Researcher: The target is coenzyme PQQ synthesis protein D (PqqD) from Eubacteriales.

Target sequence: MREAKYKMFYAAGNYWIMSCDSSDEQYMTPIIINETGAVIWKYLSECNSLNETAQRLSDFYGITIEDAKADVSLFTDSLRKYGIKYI

Starting nanobody, numbered sequentially along the chain: DVQLVESGGGLVQPGGSLRLSCAASGRLIAFMDVGWFRQAPGKAREFVVAINTDGRTKDAVSLEGRFTISRDNAKNTVYLQINSLRPEDTAVYYCASVFNFFNVVLTGEEEYDYWGQGTLVTVSS

Modeller: All structures and outcomes here are computed, with binding judged by a predicted interface score rather than measured.

Researcher: With the starting design as the template, what does Phe101Ile do in CDR3?

Modeller: Phe101 lies against the target's Thr36, Gly37, Ile40, Leu74 and Phe75, and hydrogen-bonds to Asn34, backbone to backbone. The variant ranks lower, with no reliable pose. Isoleucine probably cannot fill the ring's space.

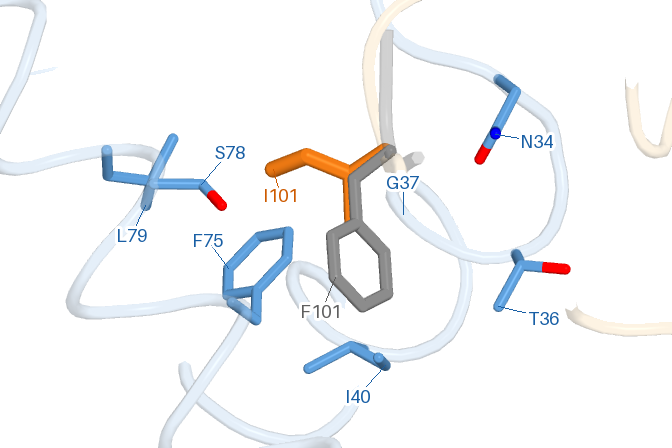
Phe101Ile near the target's Gly37, Ile40 and Phe75, with the old side chain gray, the new one orange and target residues blue. Each close-up shows one of several predicted models, with close polar atoms joined by dashes; only those that persist from model to model count as bonds in the text.

Researcher: What about Thr53Phe/Phe102Asn?

Modeller: Thr53, in CDR2, grazes the target's Asn34 and Thr36, while Phe102, in CDR3, rests on its Ile33, Ser78 and Tyr82. The pair is expected to hurt. Its placement is uncertain; losing the ring at 102 may contribute.

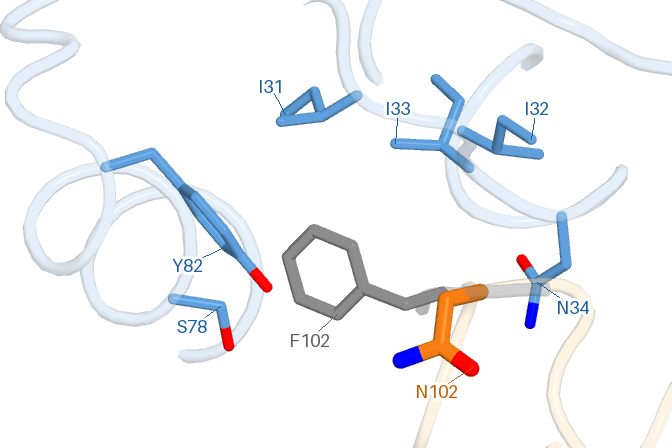
Phe102Asn, overlaid on the template's pose, near the target's Ile33, Ser78 and Tyr82.

Researcher: And Thr53Tyr/Arg56His, both in CDR2?

Modeller: Thr53 makes only those light contacts, and Arg56 just brushes the target's Gly13 and Asn14. This is inferior by the score and lacks a dependable pose. Such faint starting contacts don't explain why.

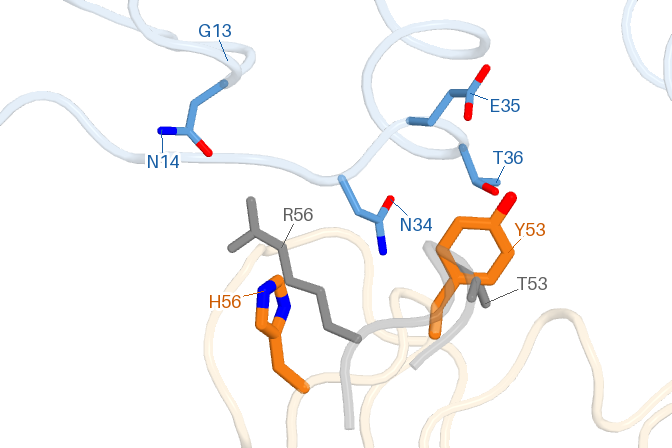
Thr53Tyr/Arg56His near the target's Asn14, Asn34 and Thr36.

Researcher: How does Phe102Arg fare?

Modeller: It replaces the ring lying on the target's Ile33, Ser78 and Tyr82, and comes out behind in the prediction. No convincing pose emerges. A flexible, charged side chain likely suits this largely nonpolar patch poorly.

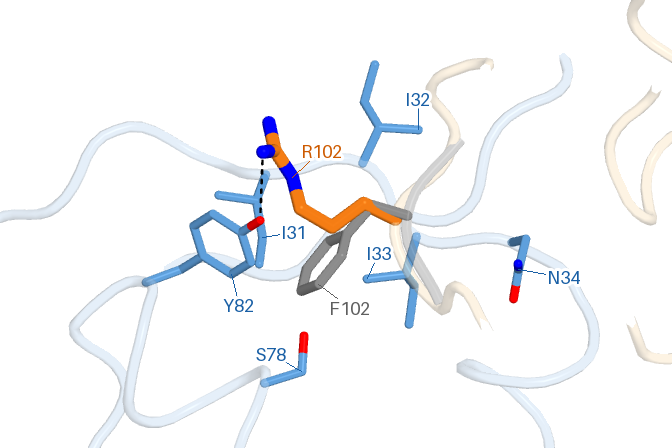
Phe102Arg beside the target's Ile33, Ser78 and Tyr82.

Researcher: What happens with Phe31Tyr/Phe102Asp?

Modeller: Phe31, in CDR1, leans on the target's Tyr61, and Phe102 covers the patch around its Ile33. The variant ranks lower, its position unresolved. Burying aspartate could be costly, though neither edit is isolated.

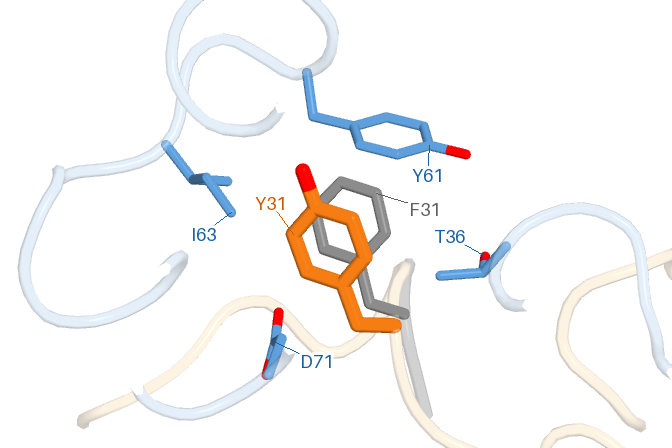
Phe31Tyr, overlaid on the template's pose, near the target's Tyr61 and Ile63.

Researcher: And Arg27Asn, in CDR1?

Modeller: Arg27 sits against the target's Asp67 and forms salt bridges with both Asp67 and Asp71. The edit is expected to hurt, and leaves no trustworthy pose. Short, neutral asparagine cannot supply those charge pairs, which probably explains it.

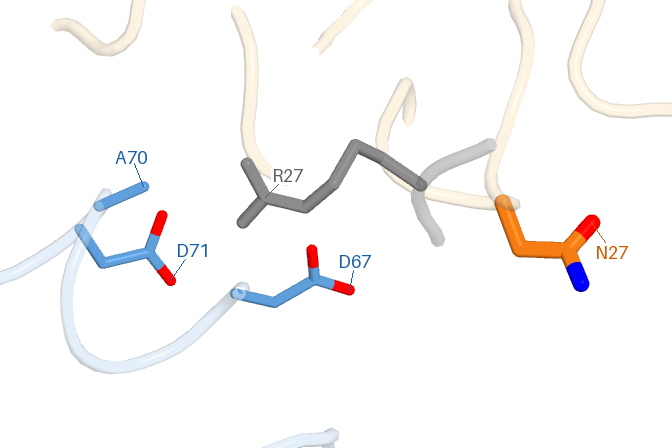
Arg27Asn near the target's Asp67 and Asp71.

Researcher: What does Phe101Asp do?

Modeller: It removes the ring nestled among the target's Ile40, Leu74 and Phe75, and falls far behind in the prediction. The binder has no settled placement, presumably because a carboxylate gives up water here for little return.

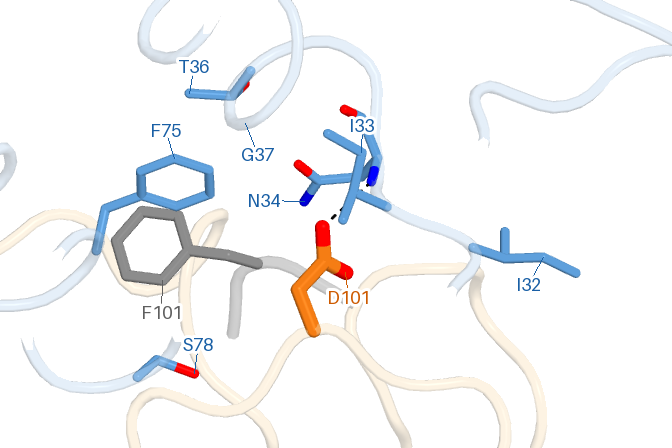
Phe101Asp near the target's Thr36, Gly37 and Phe75.

Researcher: And Phe101Val?

Modeller: The same ring, spanning the target's Thr36 to Phe75 contacts, is exchanged. Valine is inferior by the score, without a reliable pose. Being hydrophobic seems insufficient; size and shape probably matter too.

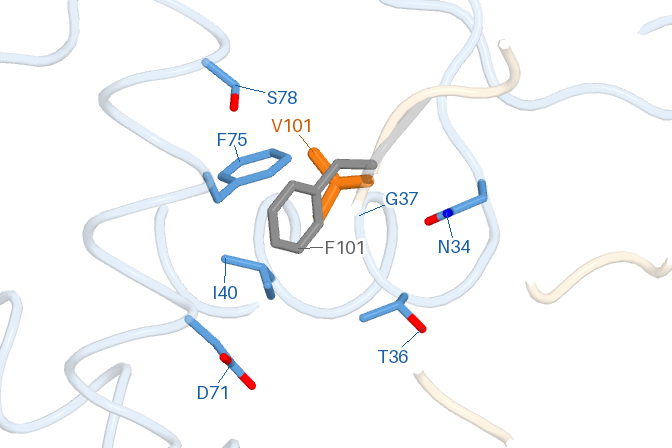
Phe101Val near the target's Gly37, Ile40 and Phe75.

Researcher: How about Thr53Arg/Phe102Tyr?

Modeller: Thr53 skims the target's Asn34 and Thr36; Phe102 contacts its Ile33, Ser78 and Tyr82. This variant ranks higher and becomes the template. Arg53 lies against Thr36 and hydrogen-bonds to it. Tyr102 keeps the ring contacts, adds the target's Ile31, and hydrogen-bonds to Ser78's side chain and backbone. Either edit could contribute.

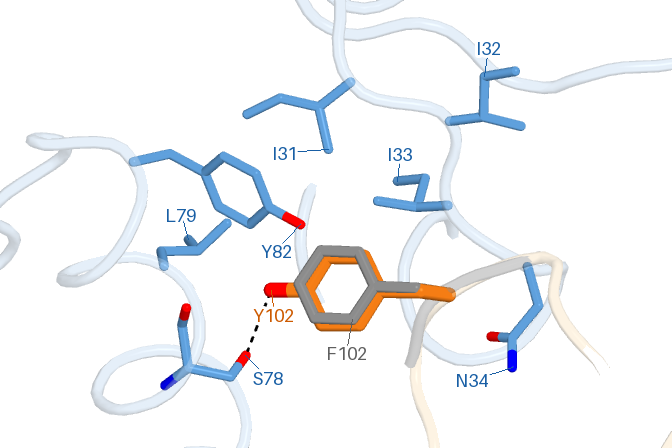
Phe102Tyr among the target's Ile31, Ile33, Ser78 and Tyr82.

Researcher: On that template, what about Phe99Ile/Phe101Arg?

Modeller: Both CDR3 rings touch the target's Leu74, with Phe101 also reaching Ile40 and Phe75. The pair ranks far lower and cannot be placed with confidence. Charge in the nonpolar pocket is a plausible cause, but Ile99 may share the blame.

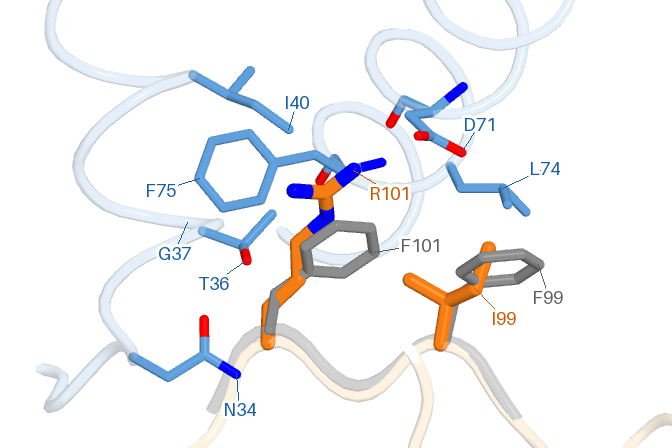
Phe99Ile/Phe101Arg, overlaid on the template's pose, near the target's Ile40, Leu74 and Phe75.

Researcher: And Phe101Asp in this background?

Modeller: Phe101 still fills the pocket by the target's Ile40 and Phe75. The variant is far inferior by the score, again without a dependable pose. Arg53 and Tyr102 apparently cannot compensate for a charge replacing that ring.

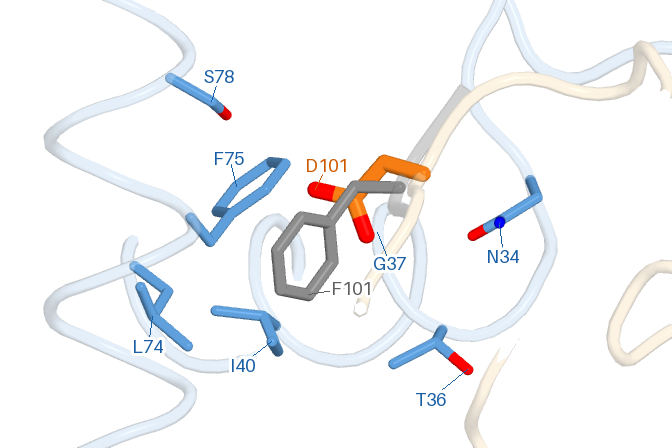
Phe101Asp, overlaid on the template's pose, near the target's Ile40, Leu74 and Phe75.

Researcher: What comes of Arg27Asn/Phe31Met?

Modeller: Arg27 pairs with the target's Asp67 and Asp71, and Phe31 meets its Tyr61. Together the edits are expected to hurt greatly, and the pose is uncertain. Lost salt bridges likely contribute, given Arg27Asn's earlier result; methionine's share is unknown.

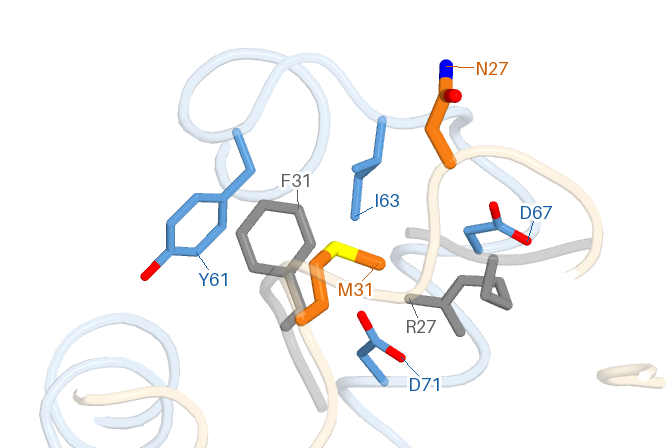
Arg27Asn/Phe31Met, overlaid on the template's pose, near the target's Tyr61, Asp67 and Asp71.

Researcher: And Asp54Tyr/Phe101Leu?

Modeller: Asp54, in CDR2, sits near the target's like-charged Glu35, while Phe101 occupies the pocket. The prediction puts this far behind, with no credible pose. Any relief of repulsion may be outweighed by losing the ring, though the effects cannot be separated.

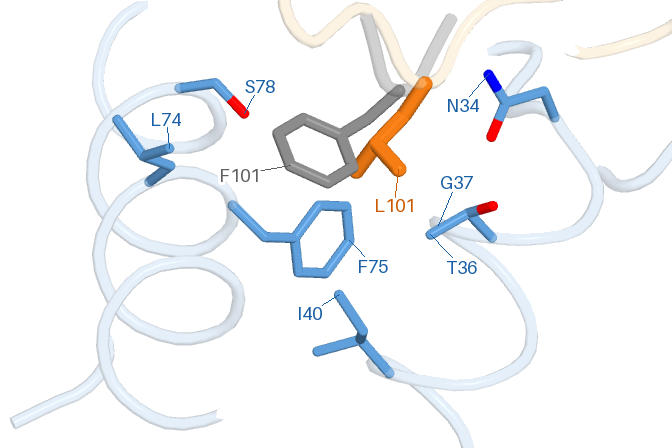
Phe101Leu, overlaid on the template's pose, near the target's Ile40, Leu74 and Phe75.

Researcher: What about Asn103Pro/Val104Thr, in CDR3?

Modeller: Asn103 hydrogen-bonds to the target's Asn14 and lies on its Ile32, sharing a backbone hydrogen bond there. Val104 has no stable contact. The variant is superior by the score and takes over as the template. Pro103 rests on Ile32 and Ile33 without those hydrogen bonds, Thr104 makes no lasting contact, and Phe99 slips off Leu74. Proline may stiffen the loop while covering nonpolar surface, but neither edit appears alone.

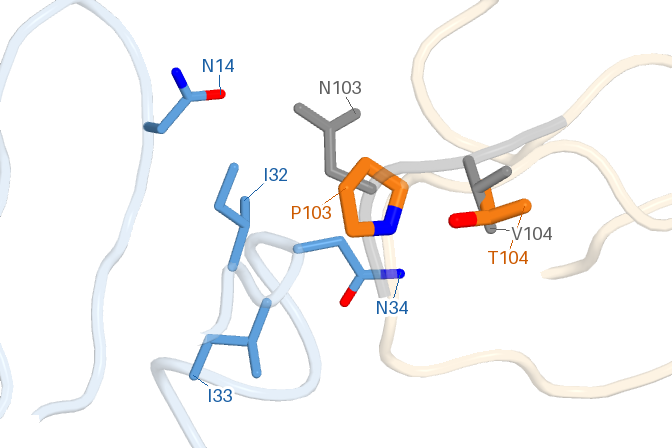
Asn103Pro/Val104Thr near the target's Asn14, Ile32 and Ile33.

Researcher: How does Phe31Leu fare?

Modeller: It changes the ring leaning on the target's Tyr61. Leucine comes out ahead in the prediction and joins the template. It touches the same Tyr61, so the contacts don't explain the gain; the smaller side chain may simply fit more easily.

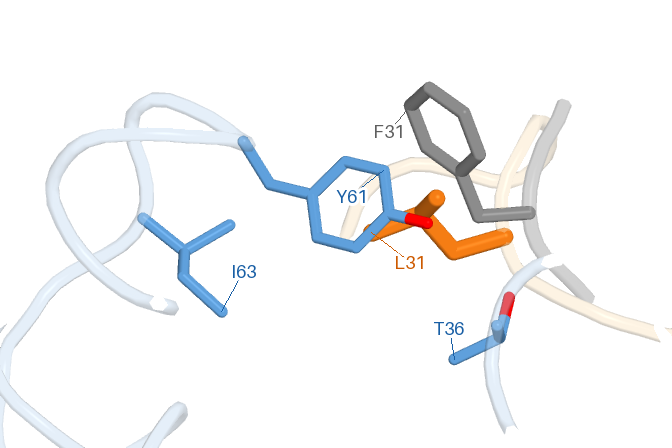
Phe31Leu beside the target's Thr36, Tyr61 and Ile63.

Researcher: And Gly26Asp/Asn100Tyr?

Modeller: Gly26, in CDR1, grazes the target's Asp67, and the backbone of Asn100, in CDR3, hydrogen-bonds to its Asn34. This ranks far lower. Both contacts persist, and Asp54 even leaves Glu35's vicinity, so the cause is unclear. An added acid near Asp67 or altered loop shape could be responsible.

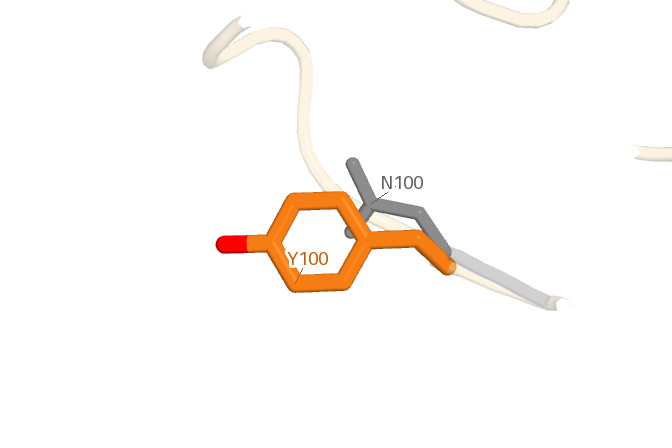
Asn100Tyr, with no target residue close enough to be drawn.

Researcher: What does Arg53Tyr/Arg56Pro do?

Modeller: In this template, Arg53 touches the target's Asn34 and Thr36, hydrogen-bonds to Thr36 and forms a salt bridge with Glu35. Arg56 brushes its Asn14. The pair is far inferior by the score. Tyr53 only rests on Thr36, and Pro56 has no stable contact. Losing arginine's polar bonds probably matters, although proline could also distort CDR2.

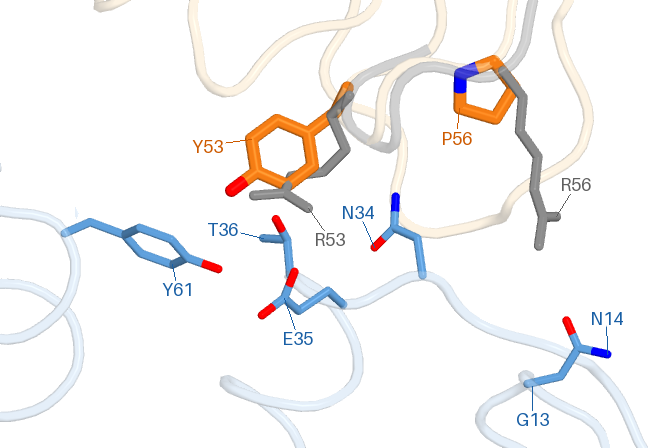
Arg53Tyr/Arg56Pro near the target's Asn14, Asn34, Glu35 and Thr36.

Researcher: And Tyr102Phe?

Modeller: Tyr102 lies on the target's Ile33, Ser78 and Tyr82, with two hydrogen bonds to Ser78. The reversal is expected to hurt greatly. Phenylalanine keeps the packing but loses both bonds. Since only the hydroxyl differs, those bonds likely account for tyrosine's advantage.

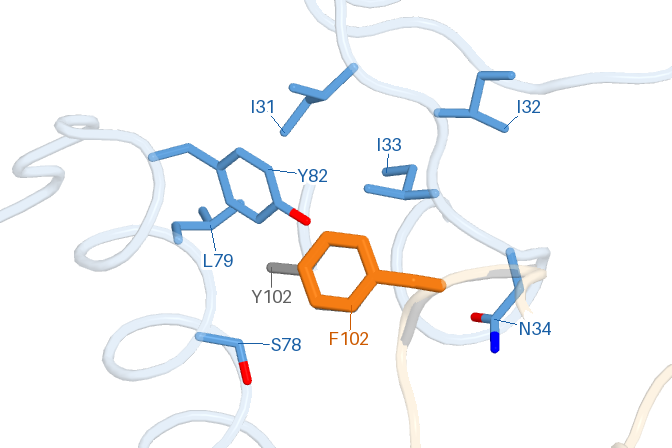
Tyr102Phe beside the target's Ile33, Ser78 and Tyr82.

Researcher: What about Phe101His?

Modeller: Phe101 contacts the target's Thr36, Gly37, Ile40, Leu74 and Phe75. Histidine comes out far behind in the prediction. It keeps the backbone bond to Asn34 and hydrogen-bonds to Asp71, but no longer reaches Ile40. Phe99 now touches Asp71 and Asp54 moves away from Glu35, while Arg27 loses its Asp71 salt bridge and Arg53 its Asn34 contact. A smaller, polar ring seems to underfill the pocket and unsettle its neighbours.

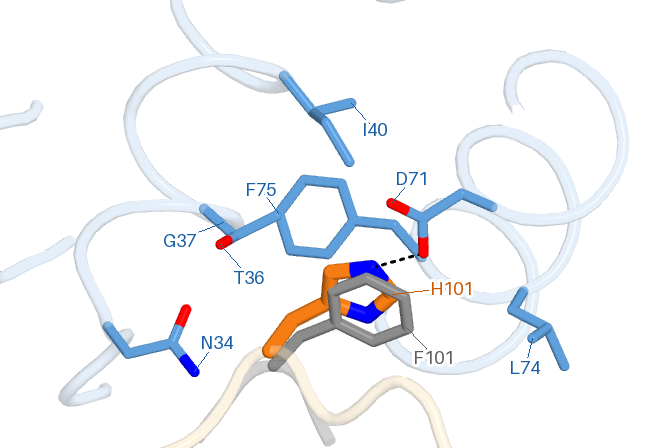
Phe101His near the target's Ile40, Asp71, Leu74 and Phe75.

Researcher: Which design is best overall?

Modeller: The one carrying Phe31Leu/Thr53Arg/Phe102Tyr/Asn103Pro/Val104Thr. It ranks far higher than the start, with a confidently predicted interface in which Phe99 again touches the target's Leu74.

Final sequence: DVQLVESGGGLVQPGGSLRLSCAASGRLIALMDVGWFRQAPGKAREFVVAINRDGRTKDAVSLEGRFTISRDNAKNTVYLQINSLRPEDTAVYYCASVFNFYPTVLTGEEEYDYWGQGTLVTVSS

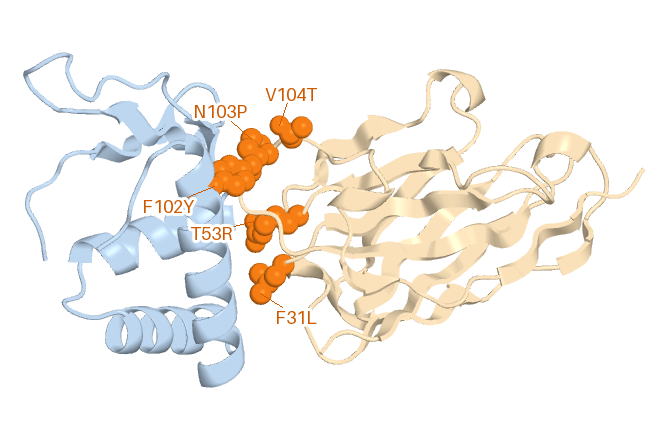
The final complex, with the target pale blue, the binder pale orange and side chains that differ from the start as orange spheres.

Researcher: So what does this target want from a binder?

Modeller: The predictions favor two neighbouring aromatic rings in CDR3. Phe101 fills the pocket lined by the target's Ile40, Leu74 and Phe75, while Tyr102 covers Ile33 and Tyr82 and offers its hydroxyl to Ser78. Backbone bonds from binder positions 100 and 101 hold the target's Asn34.

Around them, the predictions favor Arg27 facing the target's Asp67 and Asp71, and Leu31 against its Tyr61. Arg53 by the target's Glu35 and Thr36, and Pro103 on its Ile32 and Ile33, also look favorable, though each arrives with another edit.

They argue against smaller, polar or charged side chains at 101, losing the ring or hydroxyl at 102, and giving up Arg27's salt bridges.